The target was a protein from the Pseudonocardiaceae, annotated as containing an Activator of Hsp90 ATPase homologue 1/2-like C-terminal domain. The sequence used may represent just one domain of it.

Target sequence: MTDHGTVDVVDEGPAIRATVDLTGVAPRQALRAFTDPDLVRRWWAGGALTARLEPGGEYVVRFDALDQTLRGSITEYDPERTLAFTWAWDHEPDEPAYAVTVMAEETADGGRITLTHGTYEDSEAGRAAAASHREGWEYFLPRLAGALPPADGPR

The site was a largely helical surface, bordered by loops and a strand. It faced a 69-residue minibinder, mainly along the binder's second helix.

Starting binder: ELTEEDKELLNVVRKYIKLKEEYEKAEGGEKKKLKYEIKRVRNKILWMAYDMKLPFNLEPDVKKVLEEI

Modelled complex:
Amino acid sequence: MTDHGTVDVVDEGPAIRATVDLTGVAPRQALRAFTDPDLVRRWWAGGALTARLEPGGEYVVRFDALDQTLRGSITEYDPERTLAFTWAWDHEPDEPAYAVTVMAEETADGGRITLTHGTYEDSEAGRAAAASHREGWEYFLPRLAGALPPADGPR
Amino acid sequence: ELTEEDKELLNVVRKYIKLKEEYEKAEGGEKKKLKYEIKRVRNKILWMAYDMKLPFNLEPDVKKVLEEI
């Protein structure tokens, strides 16, 4: 029985909105998928997270297998509720700066992650960036759900 | 026989090959659009190759593209 996550990813104006509903996973635990290096490694292409979890701290994920580095700065952090950080690929130095906001909230059945990523220009380059980011979230967010066991497992 | 994951990887790799061929013949704005699409397909190939740990006995098209990127 592993069907405890539902993922939806859509364009919402000049941004991407993704929702991950997690059965049996409290909001604090769900948010750790983006802040705990062991969890990030499990779902996000083996990414090695280095972060200082406070506003102004680094948020860096090195994907050695892909030879890619995601680099940003944290703009908001509350371990019960939210993580926001800036988003730039080292291999795309000419792209505009983007921002990701991850919100965690309680639901009747556990928790929900709502993620926004943007803001994209109304241009060919902006649409290409949005498509690239959307495809990445569509690929990896289902794996995030698989990396978070329900809270009440036997011991 | 090929798993569903193997079939999907092969499809994405063949799309990459076709796009690269179209890119070489294209000019102007079409070339730029193809460049964006090639980048996205290349990334998906890398994500899948990581997840699958590149199975032994790869299809020749898949092997050739992975050696290129």

On the target, a helical stretch from Glu124 to Arg143 offered acidic side chains, a nonpolar patch around Gly136, Tyr139 and Phe140, and a positive charge at its far end. Nearby lay Ala45, Gly46, Ala65, Leu66, Gln68 and Glu92.

Each variant was built on the best binder so far, the baseline, and compared with it. All structures and outcomes here are a model's predictions, plausible but unverified by experiment.

Judged against the starting design, phenylalanine in place of the binder's Trp47 gave weaker predicted binding. The tryptophan, on the second helix, had rested against the target's Leu66, Glu135, Gly136, Tyr139 and Phe140. The smaller ring kept the nonpolar partners but lost Glu135, and a new contact between the binder's Tyr50 and the target's Phe140 evidently did not compensate.

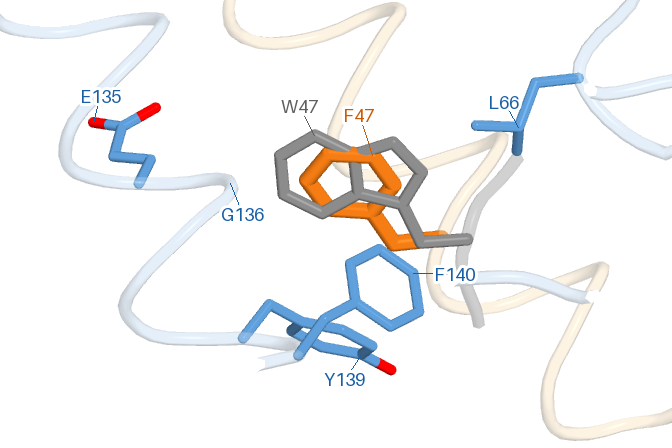
Phenylalanine in place of Trp47 near the target's Leu66, Glu135, Gly136, Tyr139 and Phe140, with the old side chain gray, the new one orange and target residues blue. Here and below, any dashes link polar atoms that lie close in one sampled model; the text goes by what most predictions agree on, which may be fewer bonds.

The next variant had alanine in place of Lys44, on the same helix, and predicted binding fell sharply. The lysine had only grazed the target's Tyr139, yet without it the model could not place the binder reliably. So light a contact does not explain so large a loss.

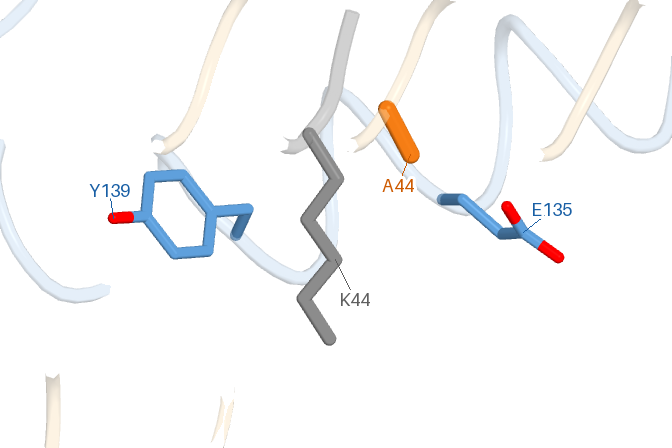
Alanine in place of Lys44, with the target's Glu135 and Tyr139.

With threonine in place of Trp47, binding would probably be severely compromised. No dependable arrangement of the complex emerged. A short, branched side chain presumably could not cover the target's surface around Gly136 and Phe140 as the broad indole ring had.

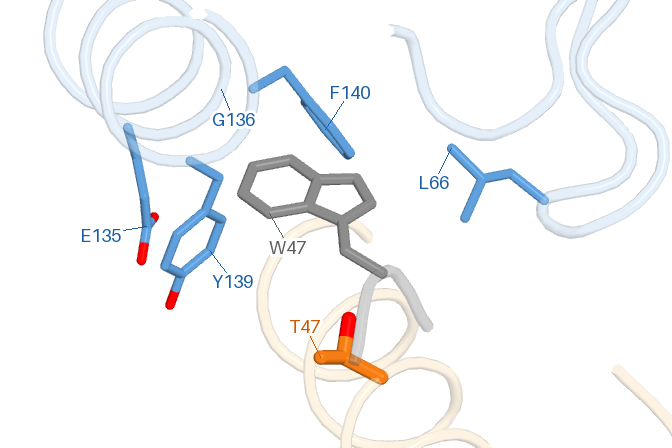
Threonine in place of Trp47, with the target's Leu66, Glu135, Gly136, Tyr139 and Phe140.

Aspartate in place of Arg40 was probably far looser than the baseline. This second-helix arginine had lain along the target's Ala131, Ser132 and Glu135, forming a salt bridge with the glutamate. Aspartate touched and hydrogen-bonded to Ser132, but it also brought a negative charge close to Glu135, likely turning an attraction into a repulsion.

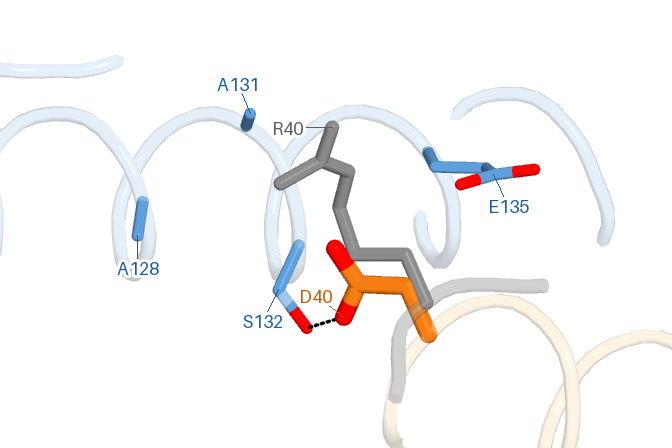
Aspartate in place of Arg40, with the target's Ala128, Ala131, Ser132 and Glu135.

Compared with the baseline, arginine in place of Lys44 improved predicted binding. Where lysine had just brushed the target's Tyr139, arginine settled against it. Its flat guanidinium group suits an aromatic neighbor, which may explain the gain, and the positive charge was preserved. This variant became the baseline.

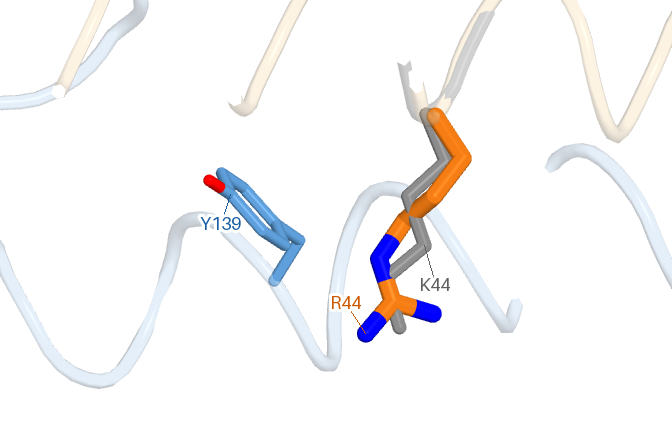
Arginine in place of Lys44, with the target's Tyr139.

Tyrosine in place of Arg40 was examined next, and modelled binding was greatly diminished. The binder's position became uncertain. Tyrosine is large, but a rigid, neutral ring can neither form the salt bridge to the target's Glu135 nor easily follow arginine's path along Ala131 and Ser132.

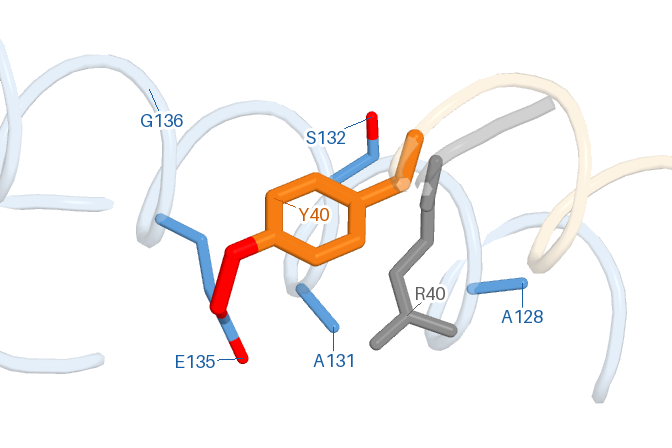
Tyrosine in place of Arg40, with the target's Ala128, Ala131, Ser132, Glu135 and Gly136.

With glutamate in place of Asp51 and valine in place of Phe56, binding would probably be improved. On the second helix, glutamate kept aspartate's hydrogen bond and contact with the target's Tyr139 and its salt bridge to Arg143, while the longer chain also leaned against that arginine. In the following loop, valine reached the target's Leu66 as well as Ala65, which phenylalanine had already touched.

Elsewhere, the binder's Trp47 gave up Leu66, and its Arg40 fitted more closely against Glu135. Either substitution could have supplied the benefit, and both joined Arg44 in the new baseline.

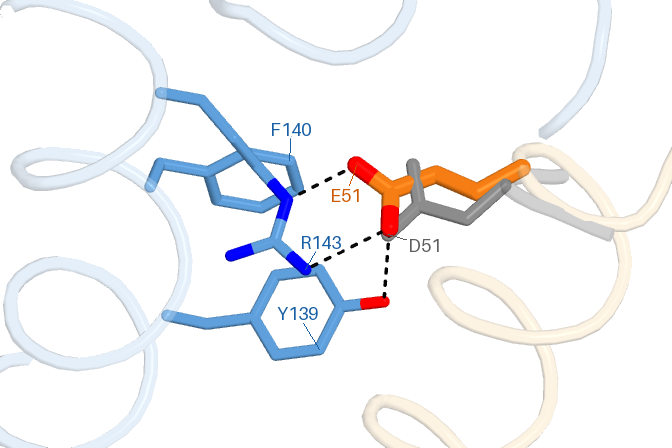
Glutamate in place of Asp51, with the target's Tyr139, Phe140 and Arg143.

A variant with alanine in place of Tyr36 and tyrosine in place of Glu51 was likely to bind far more loosely, and the model found no convincing placement for it. The binder's Tyr36, earlier on the second helix, had covered the target's Glu124, Ala125 and Ala128, a span too wide for alanine. The other substitution removed the charge paired with the target's Arg143. Either could have caused the drop.

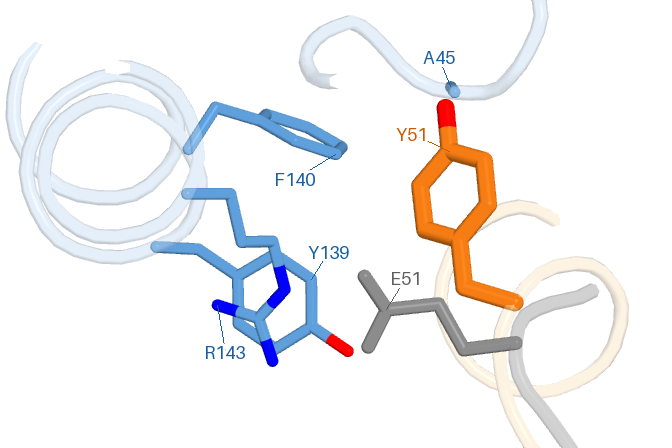
Tyrosine in place of Glu51, with the target's Ala45, Tyr139, Phe140 and Arg143.

Against the baseline, alanine in place of Arg40 together with histidine in place of Tyr50 greatly weakened predicted binding. The complex had no trustworthy geometry. Alanine gave up the salt bridge to the target's Glu135. Histidine, being shorter than tyrosine, may have struggled to reach the target's Ala45 and Ala65 and hydrogen-bond to the Gly46 backbone, as Tyr50 had from the second helix. The two effects could not be separated.

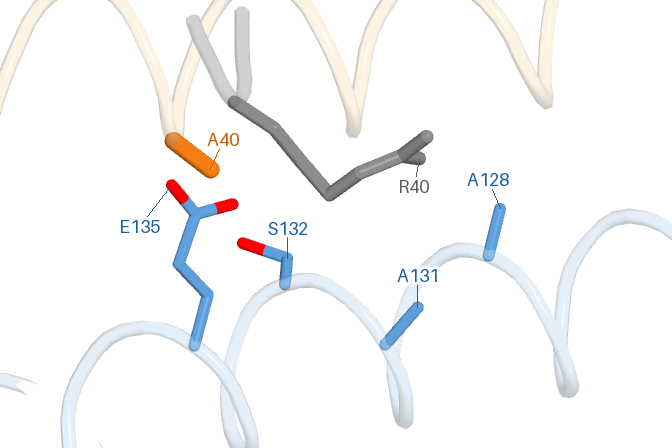
Alanine in place of Arg40, with the target's Ala128, Ala131, Ser132 and Glu135.

Phenylalanine in place of Trp47 was then revisited on the updated baseline, and predicted binding dropped steeply. The ring touched the target's Glu135, Tyr139 and Phe140 but lost Gly136. The whole binder shifted, and its Arg40 no longer lay snugly along Ala131, Ser132 and Glu135. The penalty was larger than before, suggesting that tryptophan helped hold this version of the helix in position.

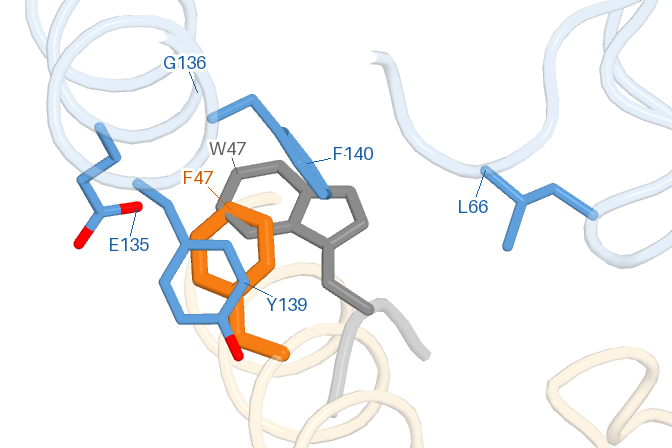
Phenylalanine in place of Trp47, with the target's Leu66, Glu135, Gly136, Tyr139 and Phe140.

With alanine in place of Arg44 and leucine in place of Tyr50, binding would be expected to suffer badly. Alanine lost the target's Tyr139 and found no lasting partner. Leucine kept Ala45 and picked up Leu66, but lost Ala65 and had no hydroxyl to offer the Gly46 backbone. The binder's Val56 also parted from Leu66. Alanine at position 44 had already been costly alone, so leucine's share was unclear.

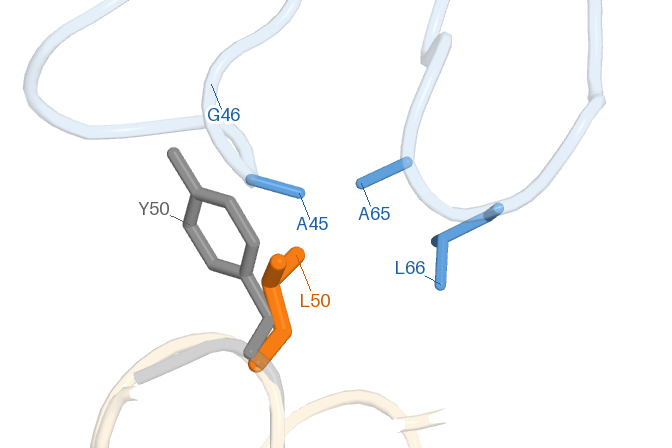
Leucine in place of Tyr50, with the target's Ala45, Gly46, Ala65 and Leu66.

Arginine in place of Trp47, paired with asparagine in place of Glu51, was probably much looser than the baseline. The model could not settle on how it docked. Arginine put a flexible, charged group where a ring had met the target's nonpolar patch, and neutral asparagine could not form a salt bridge with the target's Arg143. Both were plausible causes.

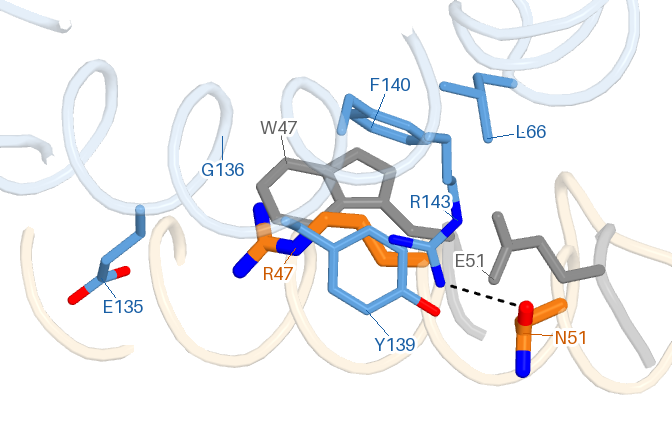
Arginine in place of Trp47 and asparagine in place of Glu51, with the target's Leu66, Glu135, Gly136, Tyr139, Phe140 and Arg143.

Relative to the baseline, threonine in place of Leu46 reduced predicted binding. This second-helix leucine had only skimmed the target's Leu66 and Gln68. Threonine actually made firmer contact with Leu66, but the binder's Val56 lost the target's Ala65. That exchange hardly settles the cause, and threonine's poorer fit to helices may have contributed.

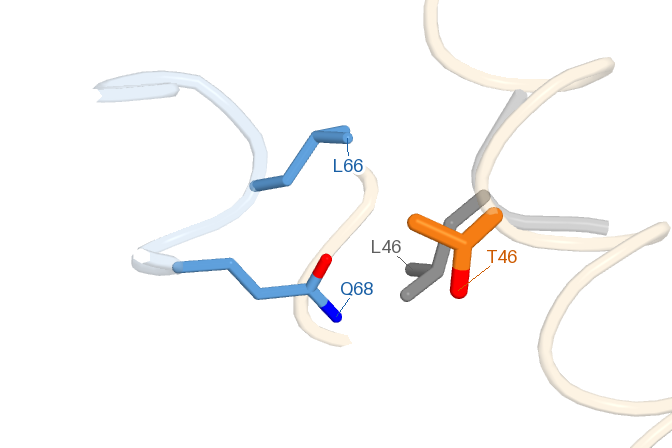
Threonine in place of Leu46, with the target's Leu66 and Gln68.

The next substitution was tyrosine in place of Lys33, and computed binding was much diminished. Early in the second helix, lysine had rested against the target's Glu124, an acidic neighbor suited to its charge. Tyrosine made no persistent contact. Farther along, the binder's Arg44 gained a salt bridge to Glu135 and its Tyr50 pressed against Gly46, but its Val56 lost both Ala65 and Leu66. A change at one end seemed to have unsettled the other.

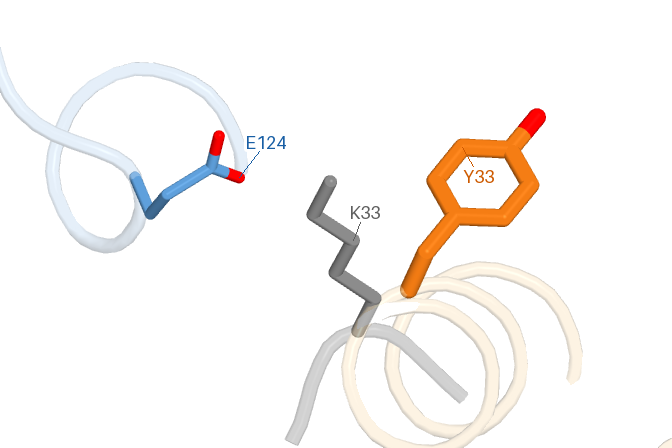
Tyrosine in place of Lys33, with the target's Glu124.

With lysine in place of Trp47 and phenylalanine in place of Val56, binding would probably be far weaker. No reliable complex was obtained. Phenylalanine had been accommodated at this loop position in the starting design, so suspicion fell mainly on lysine, a thin, charged substitute for the ring against the target's Tyr139 and Phe140. The pairing left that unproven.

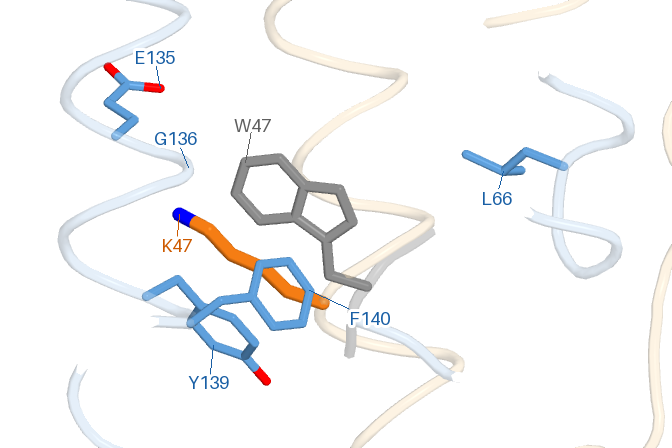
Lysine in place of Trp47, with the target's Leu66, Glu135, Gly136, Tyr139 and Phe140.

Isoleucine in place of Lys39, combined with asparagine in place of Arg44, was likely much looser as well, and its placement was doubtful. From the second helix, Lys39 had formed a salt bridge with the target's loop residue Glu92, which isoleucine cannot do. Asparagine offered far less reach toward the target's Tyr139. Two positive charges went at once, and neither could be singled out.

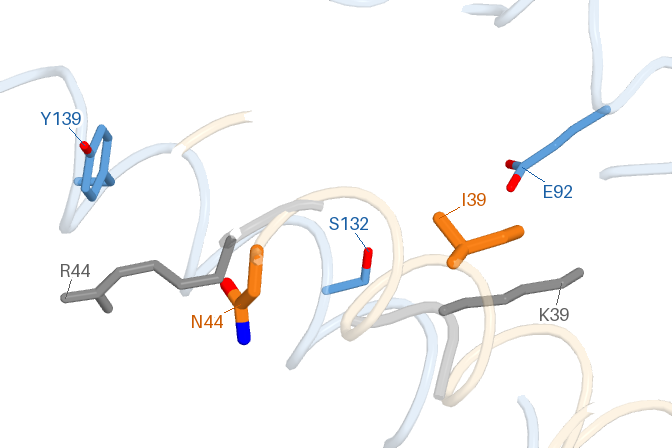
Isoleucine in place of Lys39 and asparagine in place of Arg44, with the target's Glu92, Ser132 and Tyr139.

Set against the baseline, methionine in place of Tyr36 and tryptophan in place of Glu51 gave much poorer predicted binding. The model again failed to position the binder with confidence. Methionine lacked the flat face that had covered the target's Ala125 and Ala128, while tryptophan brought bulk and no charge to pair with Arg143. Either might have been responsible.

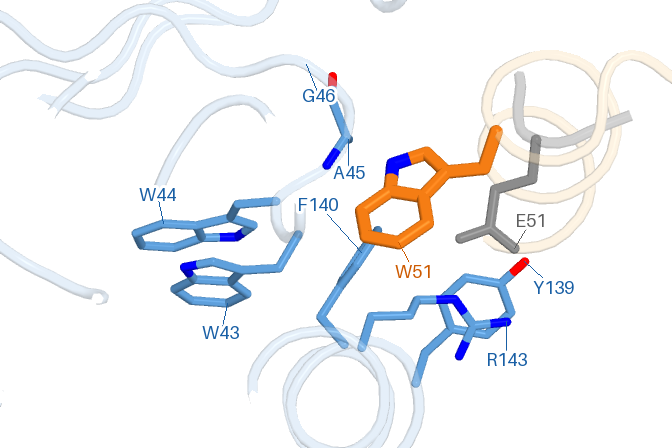
Tryptophan in place of Glu51, with the variant laid onto the earlier design's pose, near the target's Trp43, Trp44, Ala45, Gly46, Tyr139, Phe140 and Arg143.

Glutamate in place of Lys39 was examined on its own, and predicted binding declined. The salt bridge to the target's Glu92 disappeared, the glutamate found no stable partner, and the binder's Tyr36 lost the target's Ala125. The cost was smaller than that of reversing the charge at position 40, perhaps because this side chain could more easily avoid its acidic neighbor.

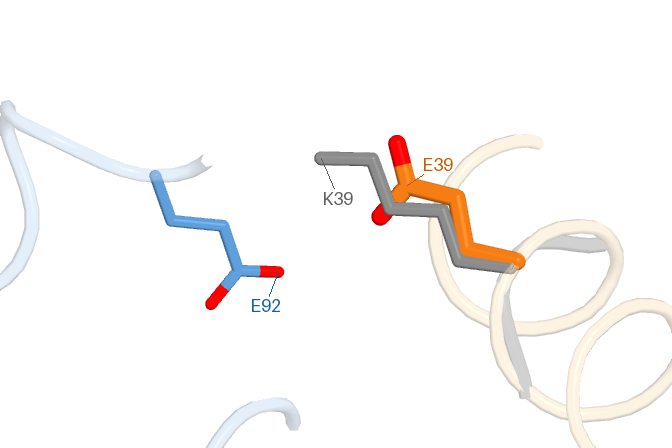
Glutamate in place of Lys39, with the target's Glu92.

With tryptophan in place of Glu51 and tyrosine in place of Val56, binding would probably be badly compromised. The docking could not be determined reliably. The salt bridge to the target's Arg143 was no longer possible, and a large ring replaced the compact valine beside Ala65 and Leu66. Every variant lacking an acid at position 51 had fared poorly, though each carried a second substitution.

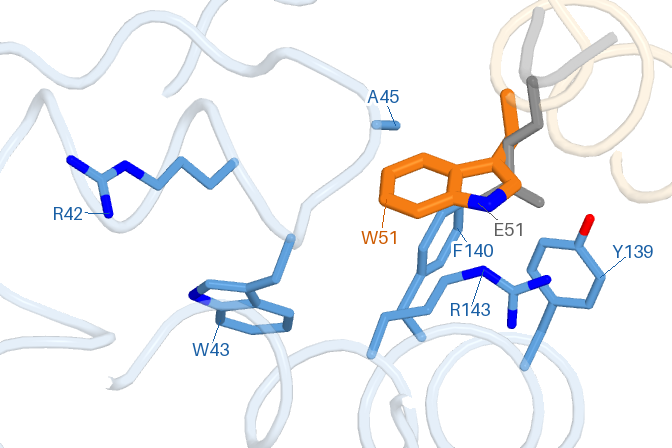
Tryptophan in place of Glu51, with the target's Arg42, Trp43, Ala45, Tyr139, Phe140 and Arg143.

The best design overall carried arginine in place of Lys44, glutamate in place of Asp51 and valine in place of Phe56. It was predicted to bind far better than the starting design, with a confidently modelled interface.

Final binder: ELTEEDKELLNVVRKYIKLKEEYEKAEGGEKKKLKYEIKRVRNRILWMAYEMKLPVNLEPDVKKVLEEI

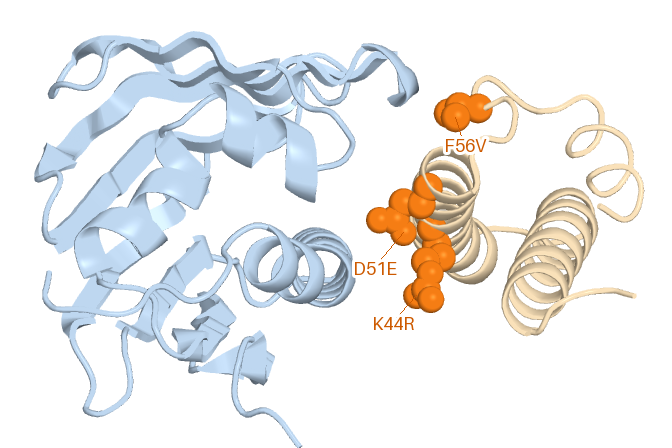
The whole final complex, with the target pale blue, the binder pale orange and the side chains that differ from the start shown as orange spheres.

For this target, the predictions favored a helix with tryptophan at position 47, spread over the target's Glu135, Gly136, Tyr139 and Phe140. Even phenylalanine fell short there. Around it, they favored arginine at 40 to pair with Glu135 and arginine at 44 to lie against Tyr139. Lysines at 33 and 39 suited the target's Glu124 and Glu92, and leucine did better than threonine at 46.

Evidence from paired substitutions was less direct. It pointed to an acid at 51 for the target's Tyr139 and Arg143, with glutamate there and valine at 56, beside Ala65 and Leu66, the best combination tried. It also supported keeping tyrosine at 36, over Ala125 and Ala128, and at 50, within reach of the Gly46 backbone. The binder's Met48 touched Tyr139 too, but was never varied.

The predictions argued against shrinking the side chains at 44 or 47, placing acids opposite the target's Glu92 or Glu135, and trading the charged interface residues for aromatic rings.